Interviewer: How does a small protein grip a surface where oily and aromatic side chains lie among charges and exposed backbone? That is the problem posed by this site on a gamma-glutamylcyclotransferase AIG2-like domain-containing protein from Eubacteriales.

The target sequence is: MLVKKIFVYGSLRSDMFNYNIYLNGKVKSSKKGYINGSLYHLDNKGYPAVVKGNKKILGELMELNDFEATLKELDYMENYQLDGFNNEYNRNEVDVTLLDGSIEKAYFYEYNKDAEINKDDILISIECGDWKEYISNK

The starting minibinder, 85 residues long, is: MSEAREQLLRDALRDGMKVADRLFYENRRILREEGEAVRARITKRADGEAITVDIEVEQDDDGRAIVTQTAYDADGELLEVVENR

Predicted starting complex, target first:
């Protein structure tokens, strides 16, 4: 099965820092949706983390104009290498539930709590599941 | 420039963009109200090499970040200037 979309929950969300720098002009469509997980703010870093969990995490399902090239750039930005043990984030498949109840598969960047670069991170739980809302009020 | 040093430069610039993200949101008032840039410096080291990056963040009229990174080697020689907006 070929995954052709990404799910973003942090600085890559529409009009956020990394969206404006890396995705502007590259997004064919964007739709709100949810994944299952546990959402945190990394207080020492200023950007979010999602790990496995059963809470609803709000984000955006994005179809990209040049999927393969953009994905390679995002992999690098997120410090992810295929089969890496010490990646900052790992790119994994996830089921995205759209507002109409439909489900689509996407890639997303899952926080790697075992990475050396992450071992001293200060994780603040975001109970509402919406990092964009959290950082806007912080 | 060796391949290892080139990789370290790329890694330093990536890390610098993550610092810029934090600077932008933490300093929203200064950037918006005072029209002033905010700055940081990082150094990334590997295999006896060192790259220093000066990071400057400004906000444009639409409230979007403008990031300038200036990278130097261990001797202070300019390697690269990168602007993202």
């Amino acid at each position: 099965m070929l995954v052709k979309k990404i799910f973003v929950y942090g600085s890559l969300r529409s009009d956020m820092f990394n969206y404006n720098i890396y995705l502007n002009g590259k997004v064919k469509s964007s739709k709100k949706g949810y994944i299952n997980g546990s959402l945190y703010h990394l207080d020492n870093k200023g950007y979010p983390a999602v790990v496995k969990g059963n809470k609803k995490i709000l984000g955006e399902l994005m179809e990209l104009n040049d999927f393969e090239a953009t994905l390679k750039e995002l992999d690098y930005m997120e410090n992810y290498q295929l089969d890496g043990f010490n990646n900052e984030y790992n790119r994994n498949e996830v089921d995205v539930t759209l507002l109409d109840g439909s489900i689509e598969k996407a890639y997303f960047y899952e926080y790697n709590k075992d990475a050396e670069i992450n071992k001293d991170d200060i994780l603040i739980s975001i109970e509402c599941g919406d990092w964009k809302e959290y950082i806007s009020n912080k | 420039m060796s391949e290892a040093r080139e990789q370290l430069l790329r890694d330093a610039l990536r890390d610098g963009m993550k610092v810029a993200d934090r600077l932008f949101y933490e300093n929203r008032r200064i950037l918006r109200e005072e029209g002033e840039a905010v700055r940081a410096r990082i150094t990334k080291r590997a295999d006896g090499e060192a790259i220093t990056v000066d990071i400057e963040v400004e906000q444009d009229d639409d409230g979007r970040a403008i990031v300038t990174q200036t990278a130097y080697d261990a001797d202070g020689e300019l390697l690269e200037v990168v602007e993202n907006r």

Designer: The binder lays its first helix across the site, with support from its strands. All structures and outcomes here are model predictions, and experiments might show something different.

Interviewer: Each trial changes the binder and is compared with the working design, the best so far. What does R14Y do?

Designer: It ranks far worse. Arg14, on the first helix, lies against target Tyr76 and Met77 and hydrogen-bonds to Asn79. With tyrosine, no reliable bound arrangement emerges. A rigid, neutral ring may be a poor substitute for a flexible, charged chain.

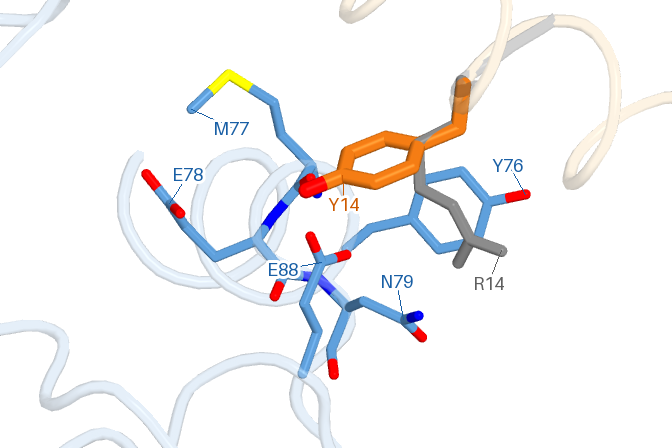
R14Y, overlaid on the earlier pose, near target Tyr76, Met77 and Asn79, with the old side chain gray, the new one orange and target residues blue. Throughout, dashed lines are the polar contacts of just the one model drawn; the text counts only contacts that most of the models share.

Interviewer: And N84K?

Designer: Predicted binding is improved, so this becomes the working design. Position 84, on the fourth strand, rests against target Ile21 before and after. Lysine's longer hydrocarbon stem may cover it better, though no new contact appears.

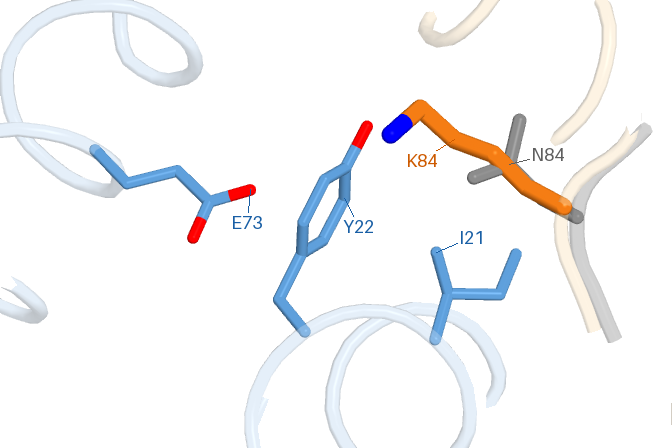
N84K beside target Ile21, Tyr22 and Glu73.

Interviewer: What about D15N+D21E?

Designer: The pair ranks better, and both changes are kept. On the first helix, position 15 makes no lasting contact either way. Glu21 retains aspartate's hydrogen bonds to target Ser11 and Asn18 and its packing on Phe17, and also reaches Tyr47. That extra reach may outweigh the loss of binder Lys18's salt bridge to target Glu88, but neither change is tested alone.

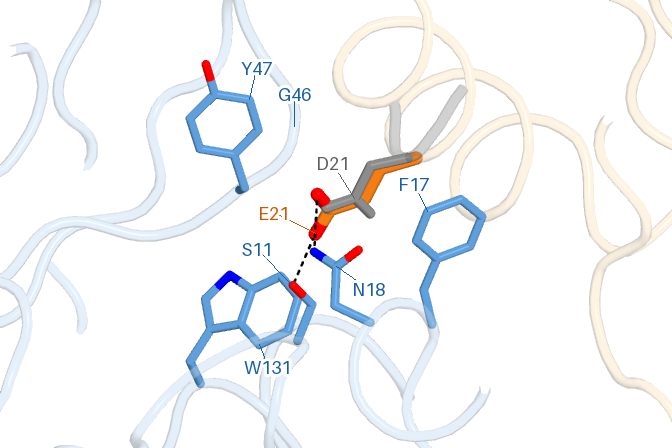
D21E among target Ser11, Phe17, Asn18 and Tyr47.

Interviewer: How does A65V+R85F fare?

Designer: It is expected to hurt badly. Valine, on the third strand, still meets target Phe17, and terminal residue 85 still only grazes Asn20 and Ile21. However, binder Arg64 leaves target Asn20, and binder Lys18 loses a hydrogen bond to the target's Met77 backbone. Added bulk may disturb the fit, though either change could be responsible.

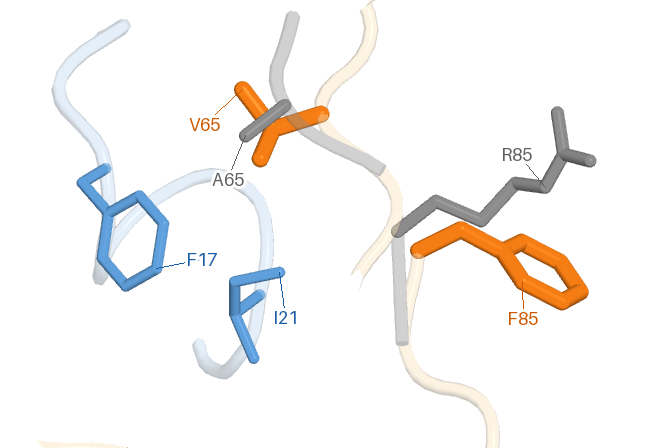
A65V+R85F near target Phe17 and Ile21.

Interviewer: And R14L+R85V?

Designer: Predicted binding is sharply reduced. Leucine preserves the packing on target Tyr76, Met77 and Asn79, but its side chain cannot hydrogen-bond to Asn79. Val85 stays peripheral, and binder Lys18 regains its bridge to target Glu88. Losing arginine's charged tip at 14 is a plausible cause, although the second change clouds that reading.

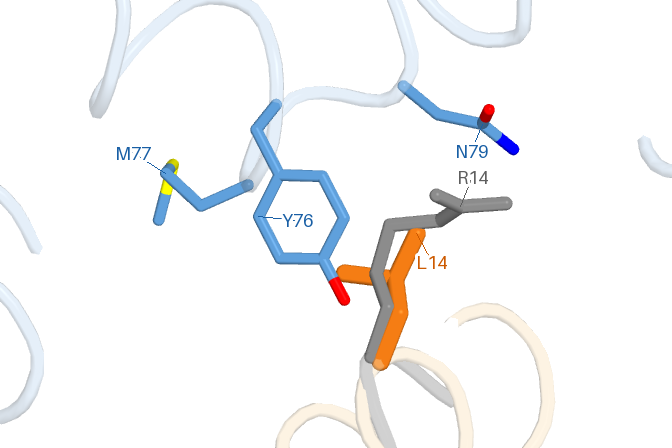
R14L against target Tyr76, Met77 and Asn79.

Interviewer: What happens with M17I+R22E?

Designer: It ranks far worse, and the binder shifts. Both positions are on the first helix. Met17 touches target Phe17 and Ile21, whereas isoleucine trades Phe17 for Tyr22. Arg22 lies along the target's Asn44 to Gly46 stretch, hydrogen-bonding to the Asn44 backbone, and glutamate lets go entirely. Despite new contacts elsewhere, binder Arg10 and Arg14 also lose hydrogen bonds.

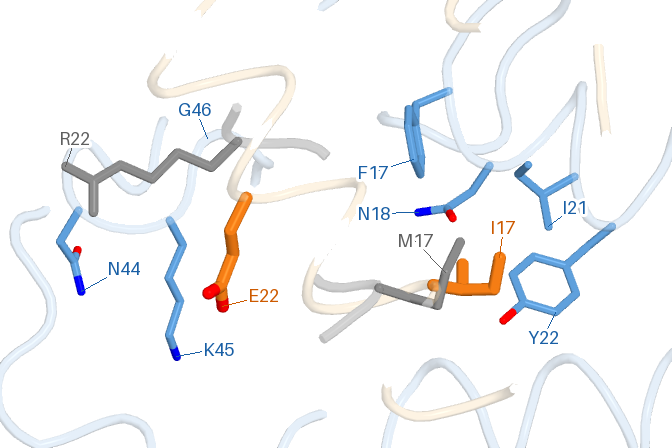
M17I+R22E with target Phe17, Ile21, Tyr22 and Asn44 to Gly46.

Interviewer: How about M17F+F24Y?

Designer: This is predicted to diminish binding. The new ring at 17 keeps methionine's partners and adds target Tyr22. Tyr24, further along the helix, meets target Phe17 as phenylalanine does. Binder Arg28, though, loses its hydrogen bond to the target's Lys138 backbone. Perhaps the larger side chains seat the helix less well.

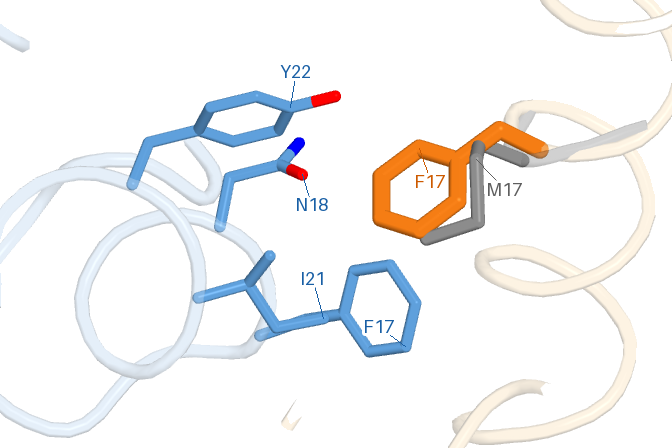
M17F near target Phe17, Ile21 and Tyr22.

Interviewer: What comes of E21D+K84H?

Designer: It ranks far worse, with no dependable docking. Aspartate shortens the side chain that reaches target Tyr47, while histidine replaces the flexible lysine against target Ile21. Earlier designs dock with aspartate at 21, so shortening alone seems an incomplete explanation.

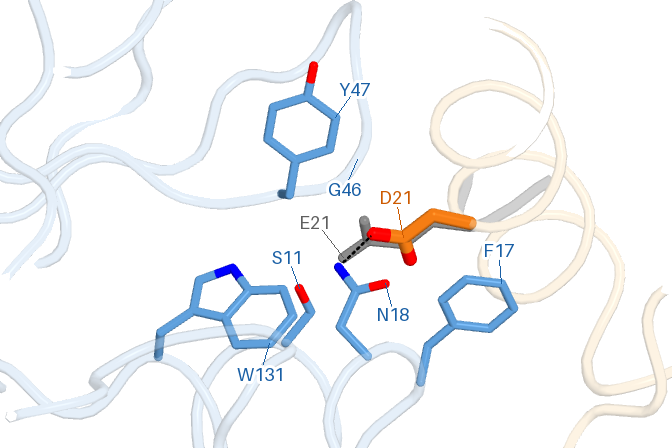
E21D among target Ser11, Phe17, Asn18 and Tyr47.

Interviewer: And Q7E+E36R?

Designer: These are predicted to boost binding, and both join the working design. Neither position 7, on the first helix, nor 36, in a loop, holds the target before or after. Binder Lys18 even loses its hydrogen bond to the target's Met77 backbone. The contacts don't explain this gain.

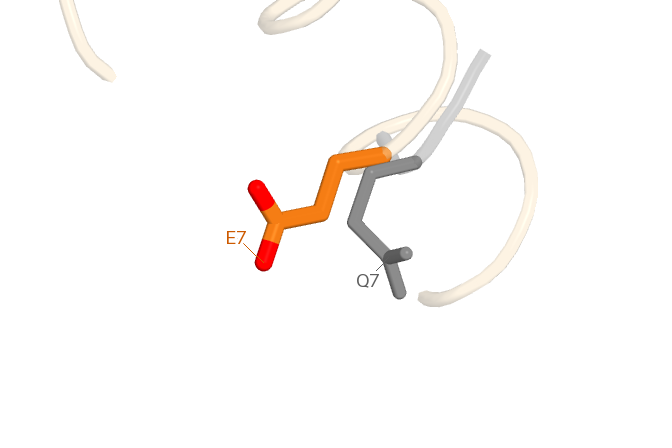
Q7E, with no target residue close enough to draw.

Interviewer: What does A4Q+R28Q do?

Designer: Predicted binding is essentially unchanged, so the working design stays. Position 4, early in the first helix, remains out of contact. Glutamine at 28 gives up arginine's hydrogen bonds to the backbone of target Ile135 and Lys138, suggesting that those edge contacts are dispensable.

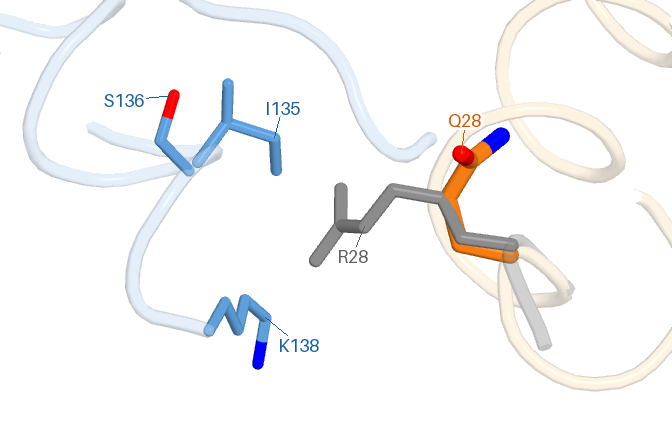
R28Q near target Ile135, Ser136 and Lys138.

Interviewer: And F24M?

Designer: That is expected to hurt greatly. Binder Phe24 packs against target Phe17, and with methionine the complex has no convincing arrangement. Both side chains are hydrophobic, so the broad, rigid ring probably matters.

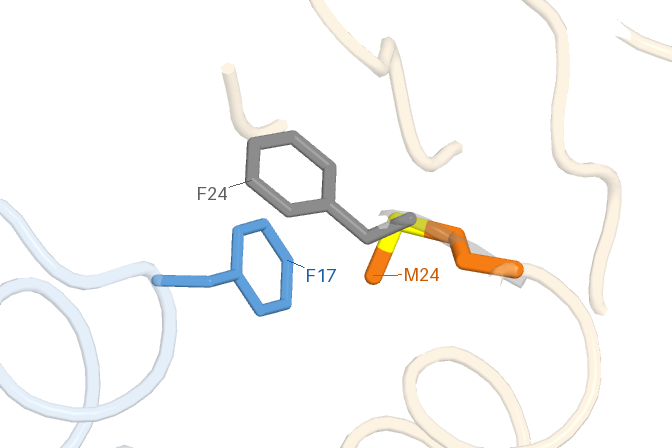
F24M beside target Phe17.

Interviewer: How does M17L+E49D compare?

Designer: It ranks worse. Leucine only brushes target Phe17, Ile21 and Tyr22, where methionine nestles against the first two. Position 49, on the second strand, stays off the interface. Binder Lys18 and Arg28 gain hydrogen bonds to target backbone, apparently without making up for the looser packing.

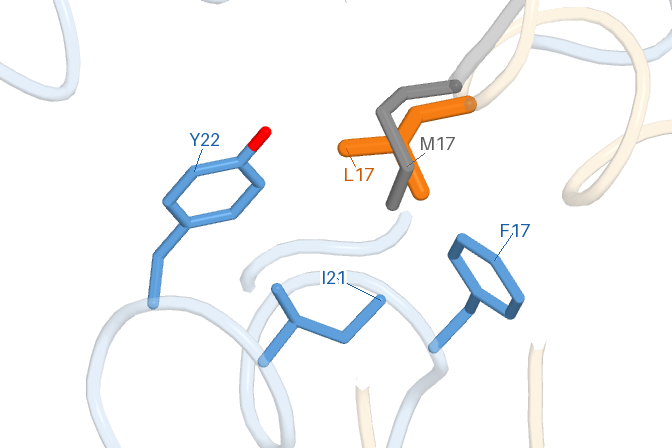
M17L near target Phe17, Ile21 and Tyr22.

Interviewer: What about E49D alone?

Designer: It ranks about the same and is not kept. Neither acid makes lasting contact with the target. That points to M17L as the cause of the previous loss, perhaps because branched leucine cannot follow methionine's slender shape.

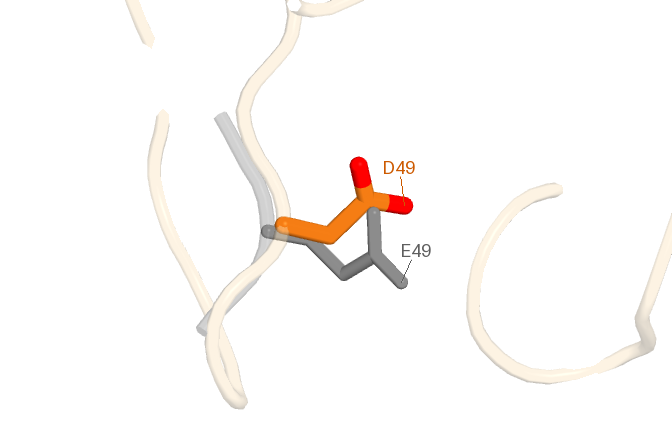
E49D, with no target residue close enough to draw.

Interviewer: And L13V+K84F?

Designer: Predicted binding is reduced. Position 13, on the first helix, skims target Tyr76 with either residue, and Phe84 meets target Ile21 just as lysine does. The contacts offer no clear reason. Valine suits helices less well, and lysine's charge is gone, so either could contribute.

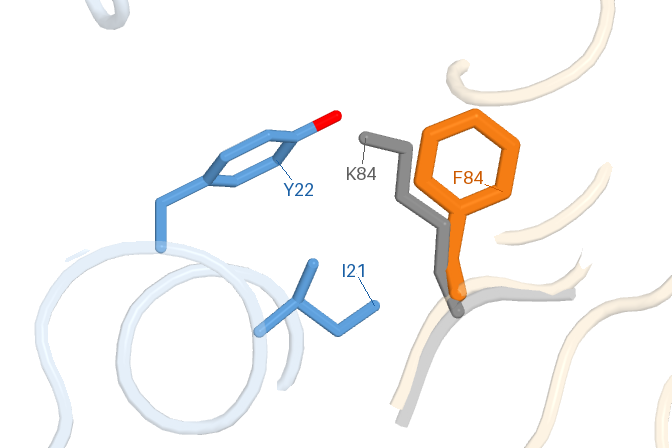
K84F beside target Ile21 and Tyr22.

Interviewer: What happens with A20P+F24M?

Designer: The pair ranks far worse, and no trustworthy complex forms. Ala20 only lightly touches target Phe17, but proline there could kink the helix. Since removing the Phe24 ring is already so costly alone, proline's share is unknown.

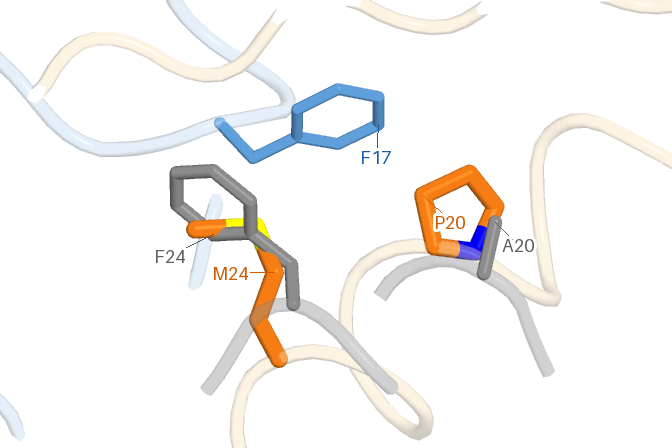
A20P+F24M near target Phe17.

Interviewer: How does R14H+E21Q fare?

Designer: It is predicted to diminish binding severely. In the working design, Arg14 now forms a salt bridge with target Glu88. Histidine loses this, although it touches target Tyr76 and Met77 and hydrogen-bonds to Asn79. Gln21 keeps glutamate's contacts without its charge. Binder Lys18 switches from target Glu78 to Glu88, and binder Arg10 loses its backbone hydrogen bond to target Tyr76. Charge may matter at either changed position.

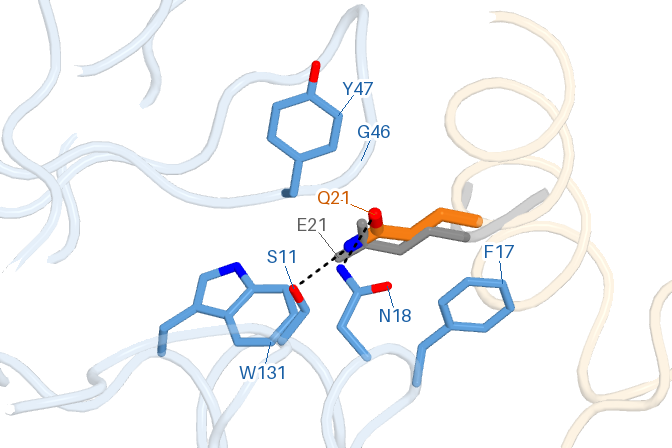
E21Q among target Ser11, Phe17, Asn18 and Tyr47.

Interviewer: And R22D+R28E?

Designer: Predicted binding is greatly reduced, with no credible docking. Both arginines donate hydrogen bonds to target backbone, Arg22 at Asn44 and Arg28 at Ile135 and Lys138, which acidic side chains cannot readily do. The earlier tolerance of glutamine at 28 casts suspicion on position 22, but an acid at 28 could also hurt.

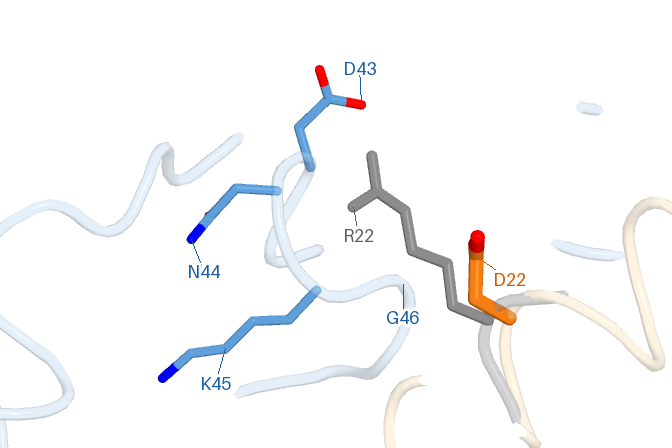
R22D beside target Asp43, Asn44, Lys45 and Gly46.

Interviewer: Which design comes out best overall?

Designer: The one carrying Q7E+D15N+D21E+E36R+N84K. It ranks far better than the start, and its interface is predicted with confidence.

Its sequence is: MSEAREELLRDALRNGMKVAERLFYENRRILREEGRAVRARITKRADGEAITVDIEVEQDDDGRAIVTQTAYDADGELLEVVEKR

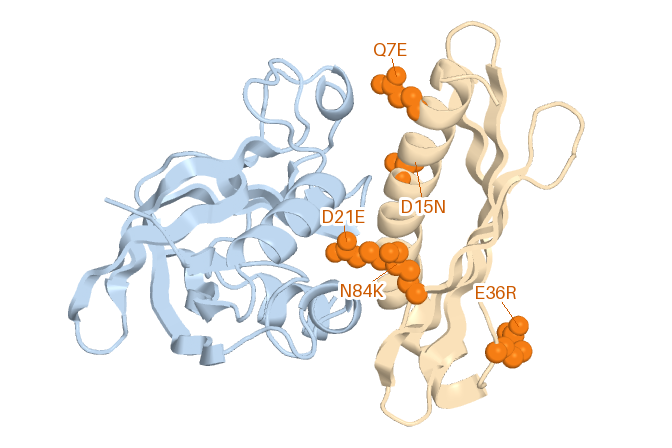
The whole final complex, with the target pale blue, the binder pale orange and side chains that differ from the start as orange spheres.

Interviewer: So what does this target want from a binder?

Designer: The predictions favor a close hydrophobic fit around target Phe17, made by flexible methionine at binder position 17, aromatic Phe24 and Tyr25, small Ala65 and Val67. Binder Tyr25 also reaches target Met16, Trp131 and Ile135, though it is never varied.

Around that core, they favor long, charged side chains. Binder Glu21 hydrogen-bonds to target Ser11 and Asn18 while reaching Tyr47. Binder Arg14 and Lys18 pair with target Glu88 and Glu78, respectively, binder Arg22 holds the target's Asn44 backbone, and binder Lys84 covers target Ile21. Binder Arg28 appears more negotiable.

They disfavor methionine at 24, leucine at 17 and tyrosine at 14. Other replacements at 14 and 17, acids at 22, rings at 84 and extra bulk at 65 also look risky, though that evidence comes only from paired changes.